# Nanobody variants against a putative Se/S carrier protein

The target is the putative Se/S carrier protein-like domain-containing protein from Lactobacillaceae.

Target sequence: MAQTFGLMTFKTTHEAISIKELLKQYPDYTSSIISTPGSISAGCGMSVRFNYQKKAEILDLLTKKGLQYQAIYKGNRVGVKSTYQIDQ

Starting nanobody, numbered sequentially: EVQLVESGGGLVQPGGSLTLSCAASGFTFSLYFMAWYRQAPGKKRELVAGILLDGETVYMDSVKGRFTISRDNAKNSVYLQMNSLRAEDTAVYYCAALYVLRPGIEYWGQGTLVTVSS

Backbone model:
């Protein structure tokens, strides 16, 4: 059974923690902070996992707050394995 | 005056353990992301572990399962328990405090040297 999630990467640690603290205020976003997966070799080494179905809402919120991220990935988890596709 | 004072560094053999401590003063500790960074000779400073206001943690892959970060808001302190140390863990370790509400507010300690060698 496959589970789809979003993964946001950042150029700086401060971007990552600022966005995570903002997204925590929205439980439906199901955000968590993780180390950037090894198959993704970019950014500051920290990433935020989030509810992919909320991507548009999250991006609108970040624009309103003037917060920046590096890239968004669509993650798909099957069992214990995850794969990532850059999402624009 | 803001201060971050690291302690606990030293020389240790591979497979050994050390506990680093960082005592903070001069700011509202509970409002800061606390982290340990390290810098080895010839390398860029890199995040080792971080702990959010609510206790959620993040670790770089190479230290997961070996290192544990914790914070004690009552004592304004953050800790790094380092187990199963390897030569590649040799570095100067820095305590850092990053304010979560806006960019550009961050404080750094002077660093503590950890040397892992036979």
């Amino acid at each position: 059974m496959a589970q789809t999630f979003g993964l946001m990467t950042f150029k700086t640690t401060h971007e990552a923690i600022s966005i995570k603290e903002l997204l925590k205020q929205y439980p439906d976003y199901t955000s968590s902070i993780i180390s950037t997966p090894g198959s993704i070799s970019a950014g500051c080494g920290m990433s935020v996992r989030f509810n992919y179905q909320k991507k548009a809402e999250i991006l609108d919120l970040l624009t309103k707050k003037g917060l920046q991220y590096q890239a968004i990935y669509k993650g798909n988890r099957v069992g214990v394995k995850s794969t990532y596709q850059i999402d624009q | 005056e803001v201060q971050l004072v690291e302690s606990g560094g030293g020389l240790v053999q591979p497979g050994g353990s050390l506990t680093l401590s960082c005592a903070a003063s001069g700011f509202t500790f509970s409002l800061y992301f606390m982290a340990w960074y390290r810098q080895a000779p010839g390398k860029k400073r890199e995040l080792v572990a971080g702990i959010l206001l609510d206790g959620e943690t993040v670790y770089m892959d190479s230290v997961k399962g070996r290192f544990t970060i914790s914070r004690d808001n009552a004592k304004n302190s953050v800790y790094l328990q380092m187990n199963s140390l390897r030569a590649e863990d040799t570095a100067v370790y820095y305590c850092a405090a990053l304010y979560v509400l806006r960019p550009g507010i961050e404080y750094w300690g002077q660093g503590t040297l950890v040397t892992v060698s036979s």

All structures and binding outcomes here are computational predictions, not measurements.

## F33I + L53K + V58M + P103L

How do these four changes affect the starting design?

Result: Predicted affinity is far lower. Originally, binder Phe33 and Val58 cover hydrophobic target residues Ile17, Ile33, Ile34 and Met46, while Pro103 meets target His14. The variant cannot be placed reliably, so no single change can be blamed.

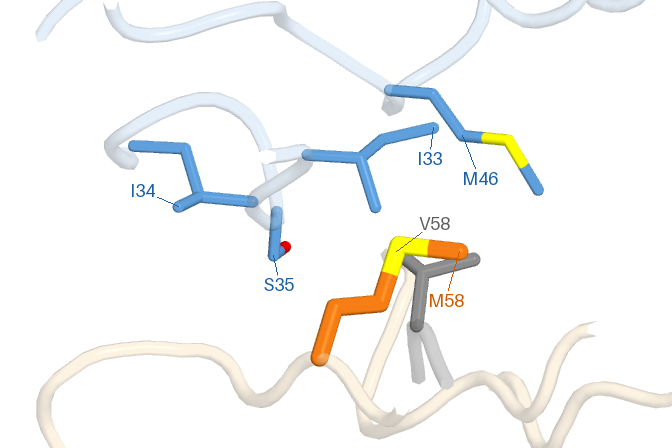
V58M (old side chain gray, new orange) beside target Ile33, Ile34, Ser35 and Met46 (blue). Dashes in these pictures mark polar contacts in a single prediction; the description keeps to bonds found in a majority of the models.

## L98V + Y99F

What follows from trimming two CDR3 side chains?

Result: The variant is a better predicted binder, and both changes carry forward. Val98 touches target Thr13 as well as His14, whereas position 99 loses its backbone hydrogen bond to that histidine. Valine may fit more snugly, but neither change is tested alone.

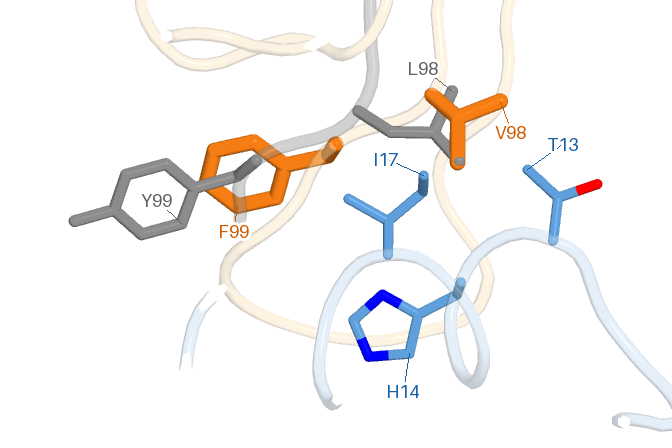
L98V + Y99F near target Thr13, His14 and Ile17.

## G104N

What does adding a polar side chain to CDR3 do?

Result: Computed binding goes up, and Asn104 is kept. Unlike glycine, it rests against target His14, taking over from binder Pro103. Framework Tyr37 also gains a hydrogen bond to target Thr13, so the benefit may be partly indirect.

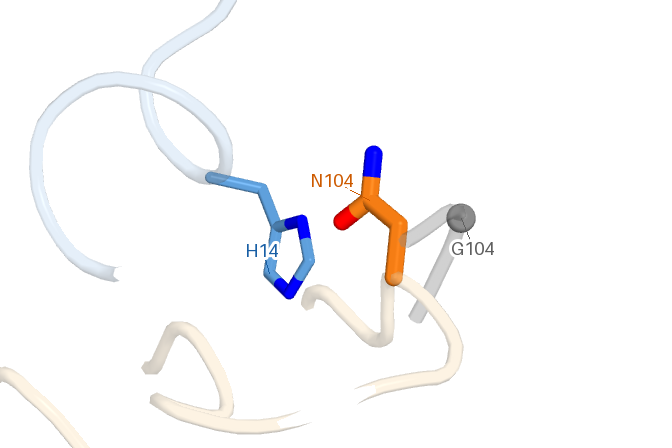
G104N beside target His14.

## L52Y + V58I + F99E + N104T

How does a bulkier CDR2 fare alongside a more acidic CDR3?

Result: It is predicted to bind much worse than the best design so far. Leu52 previously lay against target Ile17 and Lys20, and Val58 along target strand Ile33–Ser35. Crowding is possible, but there is no dependable model to show it.

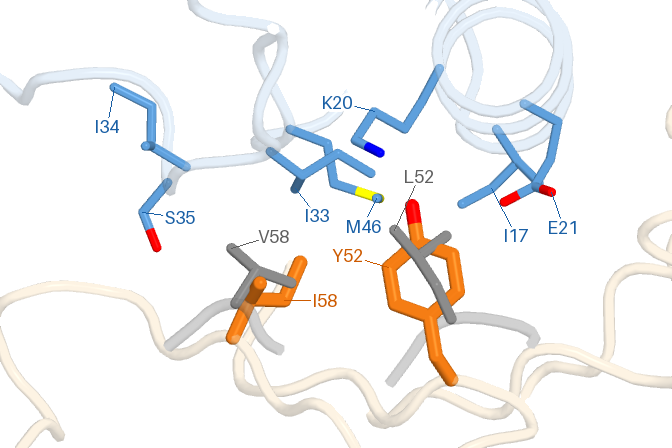
L52Y + V58I near target Ile17, Lys20 and Ile33–Ser35.

## F33L + V100L

What happens with leucine at both positions?

Result: Computed binding drops sharply. Binder Phe33 had touched target Thr13, Ile17 and Met46, and Val100 target Ile17 and Glu21. Leucine stays hydrophobic, suggesting that shape matters, although the variant's placement is uncertain.

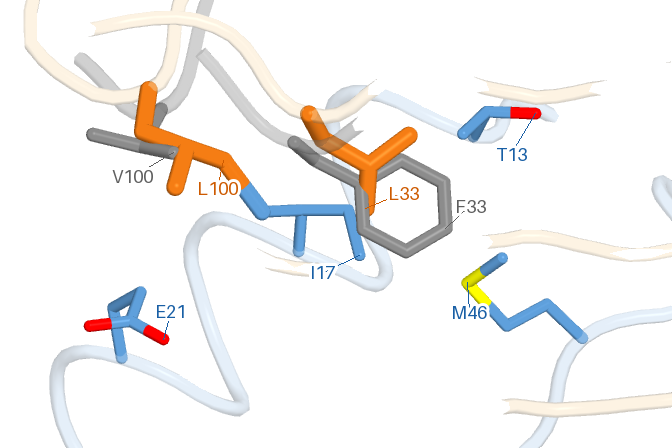
F33L + V100L with target Thr13, Ile17, Glu21 and Met46.

## V58I + V100S + L101D + P103G

How does Ile58 combine with a more polar, flexible CDR3?

Result: This is a far poorer predicted binder, with no reliable orientation. The backbones of Val100 and Leu101 had hydrogen-bonded to target Ser18 and His14, respectively. A looser loop might disturb these bonds, though V58I could also contribute.

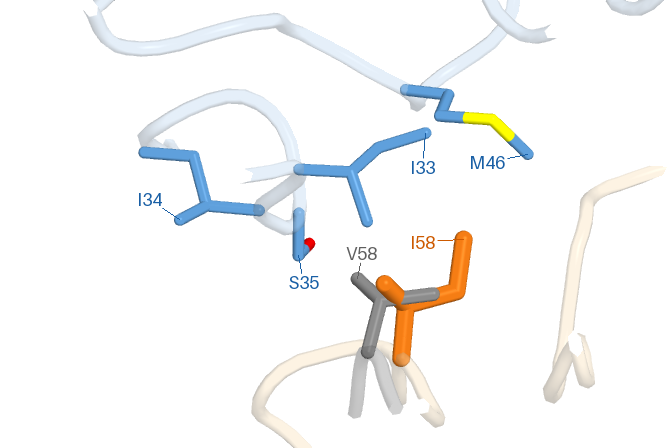
V58I beside target Ile33–Ser35 and Met46.

## I105G

What if this CDR3 side chain is removed?

Result: Predicted affinity is lower. Neither residue consistently touches the target, but target His14 trades contacts with binder Leu101 and Asn104 for Arg102 and Pro103. Isoleucine probably helps shape the loop.

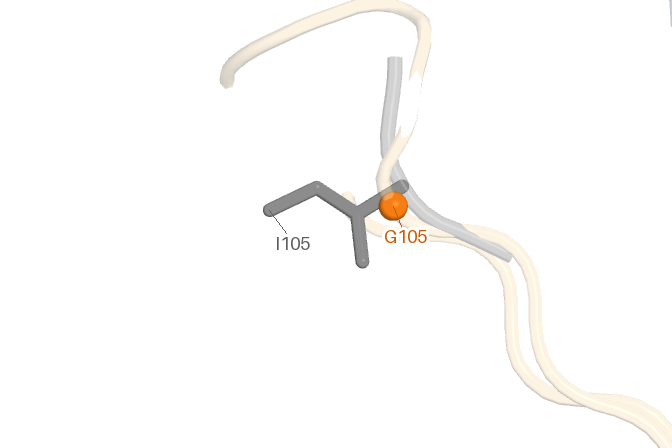
I105G, with no target residue close enough to draw.

## Y32L

How does leucine compare with tyrosine in CDR1?

Result: The variant is predicted to bind far worse. Leu32 makes new contacts with target Ile17 and Glu21, but binder Leu52, Asp54 and Val98 lose packing against target Lys20, Lys24 and Thr13, respectively. These losses may outweigh the gains.

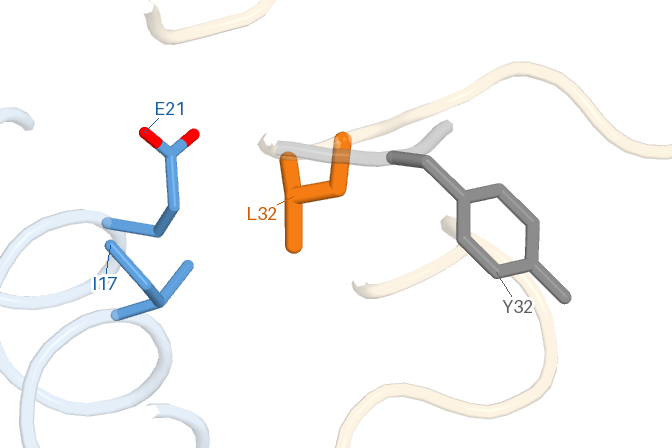
Y32L beside target Ile17 and Glu21.

## V58P

What does proline do in CDR2?

Result: Computed binding goes down steeply. Valine spanned target Ile33–Ser35, while proline reaches only Ile33. The nanobody shifts, gaining framework contacts but pulling Leu52 off target Ile17 and Lys20, apparently a costly exchange here.

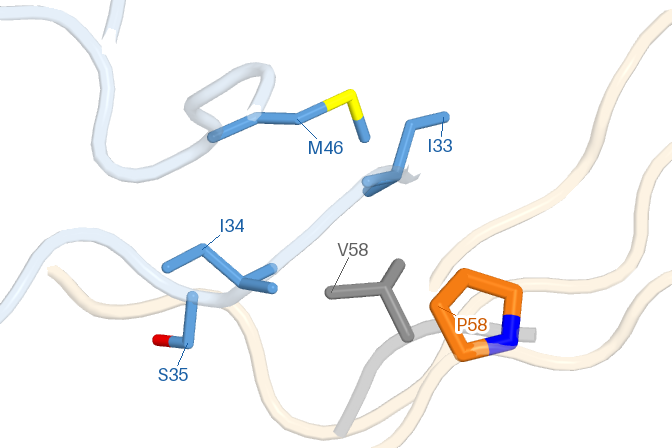
V58P with target Ile33–Ser35 and Met46.

## V58Y + Y59R + V100I + N104R

What comes of adding bulk and two positive charges?

Result: Predicted affinity is much lower. Val58 and the Tyr59 backbone had engaged the target strand around Ser35, and Asn104 target His14. The replacements may fit poorly, but no trustworthy complex emerges to explain the loss.

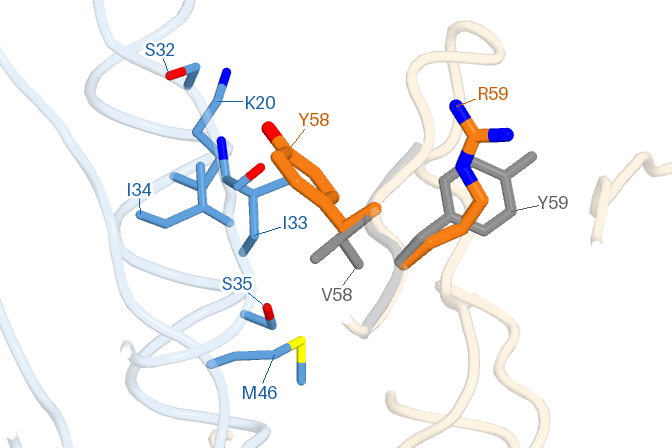
V58Y + Y59R overlaid on the earlier pose, near target Ser32–Ser35 and Met46.

## E56R + V58L

How does a CDR2 charge reversal fare with leucine nearby?

Result: The variant is a much poorer predicted binder. Glu56 had formed a salt bridge with target Lys20 and a hydrogen bond to the target Ile33 backbone. Arginine could repel that lysine, though the new geometry is uncertain and V58L is not isolated.

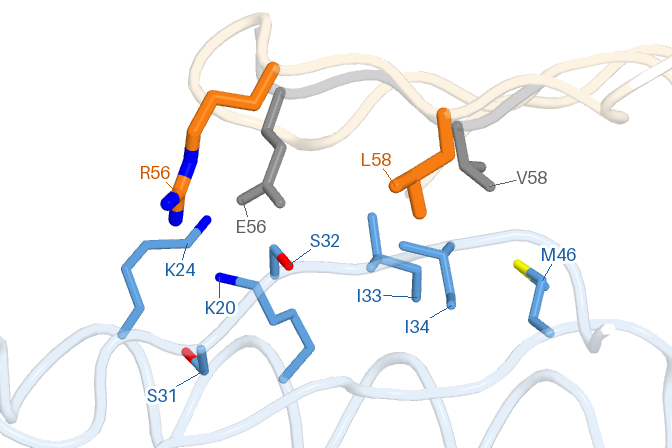
E56R + V58L overlaid on the earlier pose, near target Lys20, Lys24 and Ile33.

## F33Y + E56A + P103T + N104S

What is the effect of adding three hydroxyls and removing a carboxylate?

Result: Computed binding falls greatly, leaving no convincing placement. Alanine cannot keep the salt bridge to target Lys20, and Tyr33 would bring a polar group toward target Ile17 and Met46. Either could matter, as could the CDR3 changes.

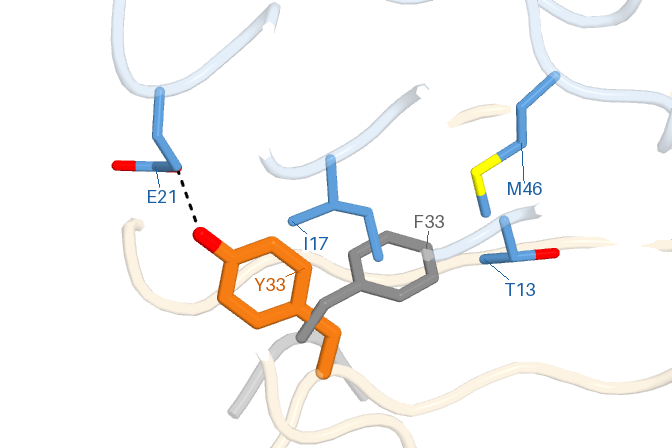
F33Y near target Thr13, Ile17, Glu21 and Met46.

## Y32L + F33L + V58P + V100L

What happens when these previously tried changes are combined?

Result: Predicted affinity is higher, and all four carry forward. Leu32 meets target Ile17 and Glu21, Leu33 retains target Ile17 and Met46, and Pro58 touches target Ile33, while position 100 loses its steady contacts. The nanobody shifts, and framework Lys44 gains hydrogen bonds to the backbone of target Pro37 and Ile40.

Y32L, V58P and F33L + V100L each lowered computed binding sharply, so their value depends on the combination. Together they may let the loops accommodate closer framework contact.

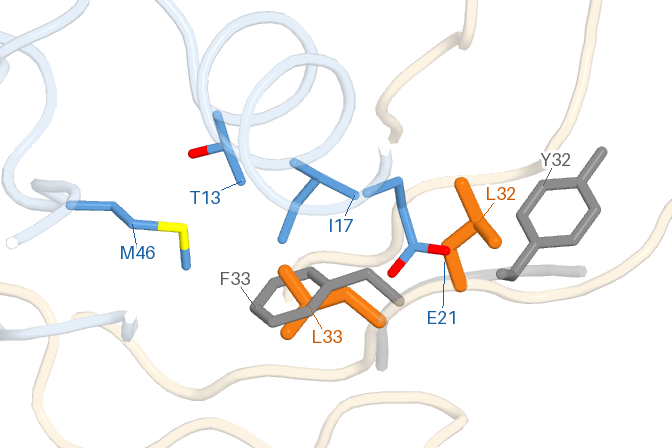
Y32L + F33L beside target Thr13, Ile17, Glu21 and Met46.

## L32S + L33D + L52Y + E106R

How does a polar CDR1 fare with Tyr52 and a CDR3 charge reversal?

Result: It is predicted to bind far worse than the best design so far, and its position is unresolved. Both leucines had covered target Ile17, and Glu106 had hydrogen-bonded to target Thr13 and His14. The replacements seem ill-suited to either role.

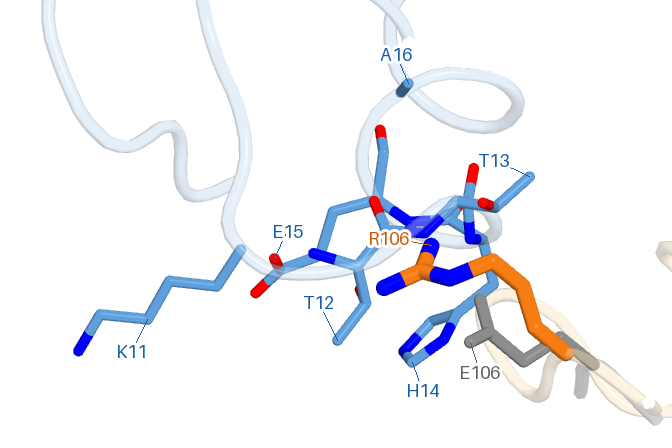
E106R overlaid on the earlier pose, beside target Lys11–Ala16.

## L33F + P58V + R102E + N104G

What if three original residues return alongside Glu102?

Result: Predicted affinity is far lower. Phe33 and Val58 regain broader contacts, but Gly104 trades a hydrogen bond with target Ser18 for one with His14. Binder Lys44 loses both bonds to the target backbone, suggesting that local packing cannot replace the framework's grip.

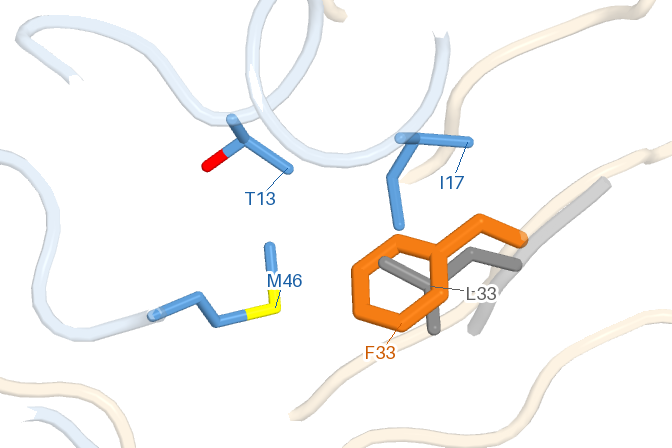
L33F near target Thr13, Ile17 and Met46.

## E106L

What does swapping this glutamate for leucine do?

Result: Computed binding goes down markedly, with no reliable arrangement remaining. Glu106 had hydrogen-bonded to the backbone of target Thr13 and His14 and to the histidine side chain. Leucine's side chain cannot accept hydrogen bonds, so this single change points to the carboxylate as an anchor.

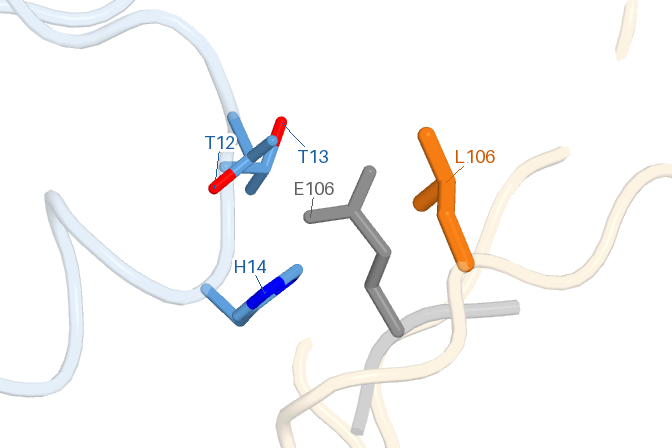
E106L beside target Thr12, Thr13 and His14.

## V98T + E106V

What if position 98 becomes polar and 106 hydrophobic?

Result: The variant is a far poorer predicted binder, and its contacts are uncertain. Val98 had nestled against target Thr13, His14 and Ile17. Threonine may suit that patch less, but losing Glu106 could alone explain the outcome.

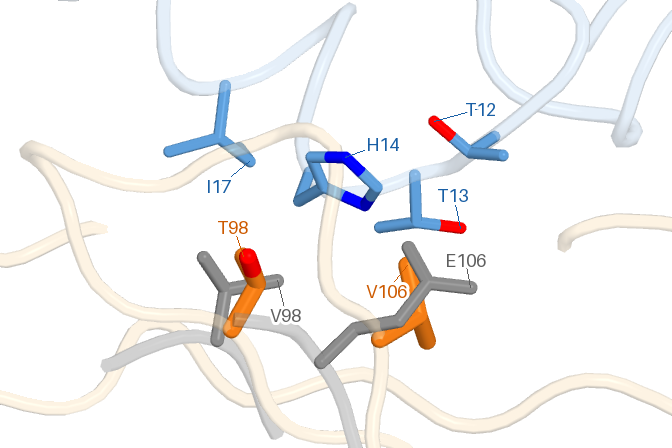
V98T + E106V overlaid on the earlier pose, near target Thr13, His14 and Ile17.

## P58I

How does isoleucine compare with proline here?

Result: The variant is predicted to bind much worse. Ile58 reaches beyond target Ile33 to Ile34 and Met46, yet binder Lys44 loses its bonds to the target backbone and Tyr37 leaves target Gly45. With this CDR1, proline probably serves to position the framework.

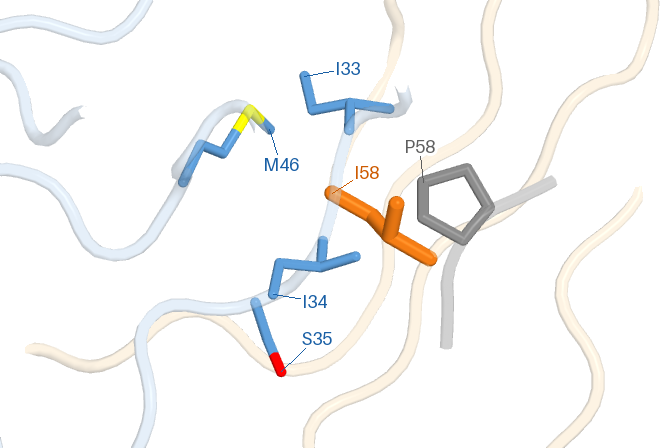
P58I beside target Ile33–Ser35 and Met46.

## L98V + Y99F + G104N + Y32L + F33L + V58P + V100L

The best design overall carries these seven changes and is predicted to bind far better than the start.

Final sequence: EVQLVESGGGLVQPGGSLTLSCAASGFTFSLLLMAWYRQAPGKKRELVAGILLDGETPYMDSVKGRFTISRDNAKNSVYLQMNSLRAEDTAVYYCAAVFLLRPNIEYWGQGTLVTVSS

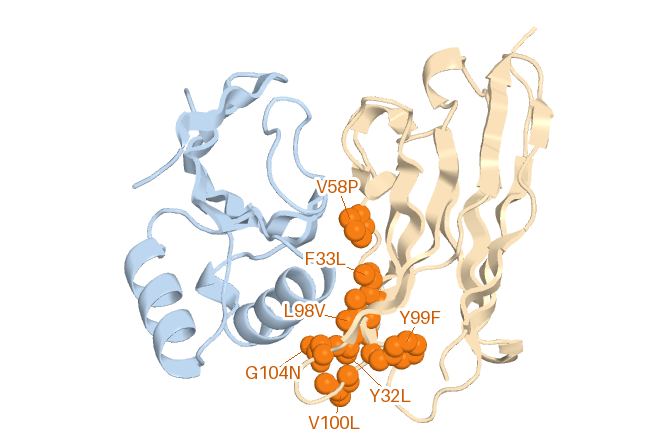
The final complex, with the target pale blue, the binder pale orange and changed side chains as orange spheres.

## What this target wants from a binder

The predictions favor aliphatic side chains on the target's hydrophobic face: binder Leu32, Leu33 and Val98 around target Ile17, and binder Leu52 and Pro58 against target Ile33. Leu32, Leu33 and Pro58 are favored as a group, introduced with Leu100.

Around this core, they favor polar partners. Acidic Glu106 engages target Thr13 and His14 at a helix's start, where backbone amides suit a carboxylate. Binder Asp54 and Glu56 pair with target Lys24 and Lys20, and Asn104 hydrogen-bonds to target Ser18. Framework Tyr37, Lys44 and Leu47 add hydrogen bonds to target Thr13, the Pro37–Ile40 loop and Ser35, respectively.

The predictions argue against removing Glu106's carboxylate, reducing Ile105 to glycine or enlarging position 58. Less certainly, because those changes came in groups, they disfavor losing Glu56 or making positions 32 and 33 polar. Extra contacts at one residue are best judged against what the rest of the interface gives up.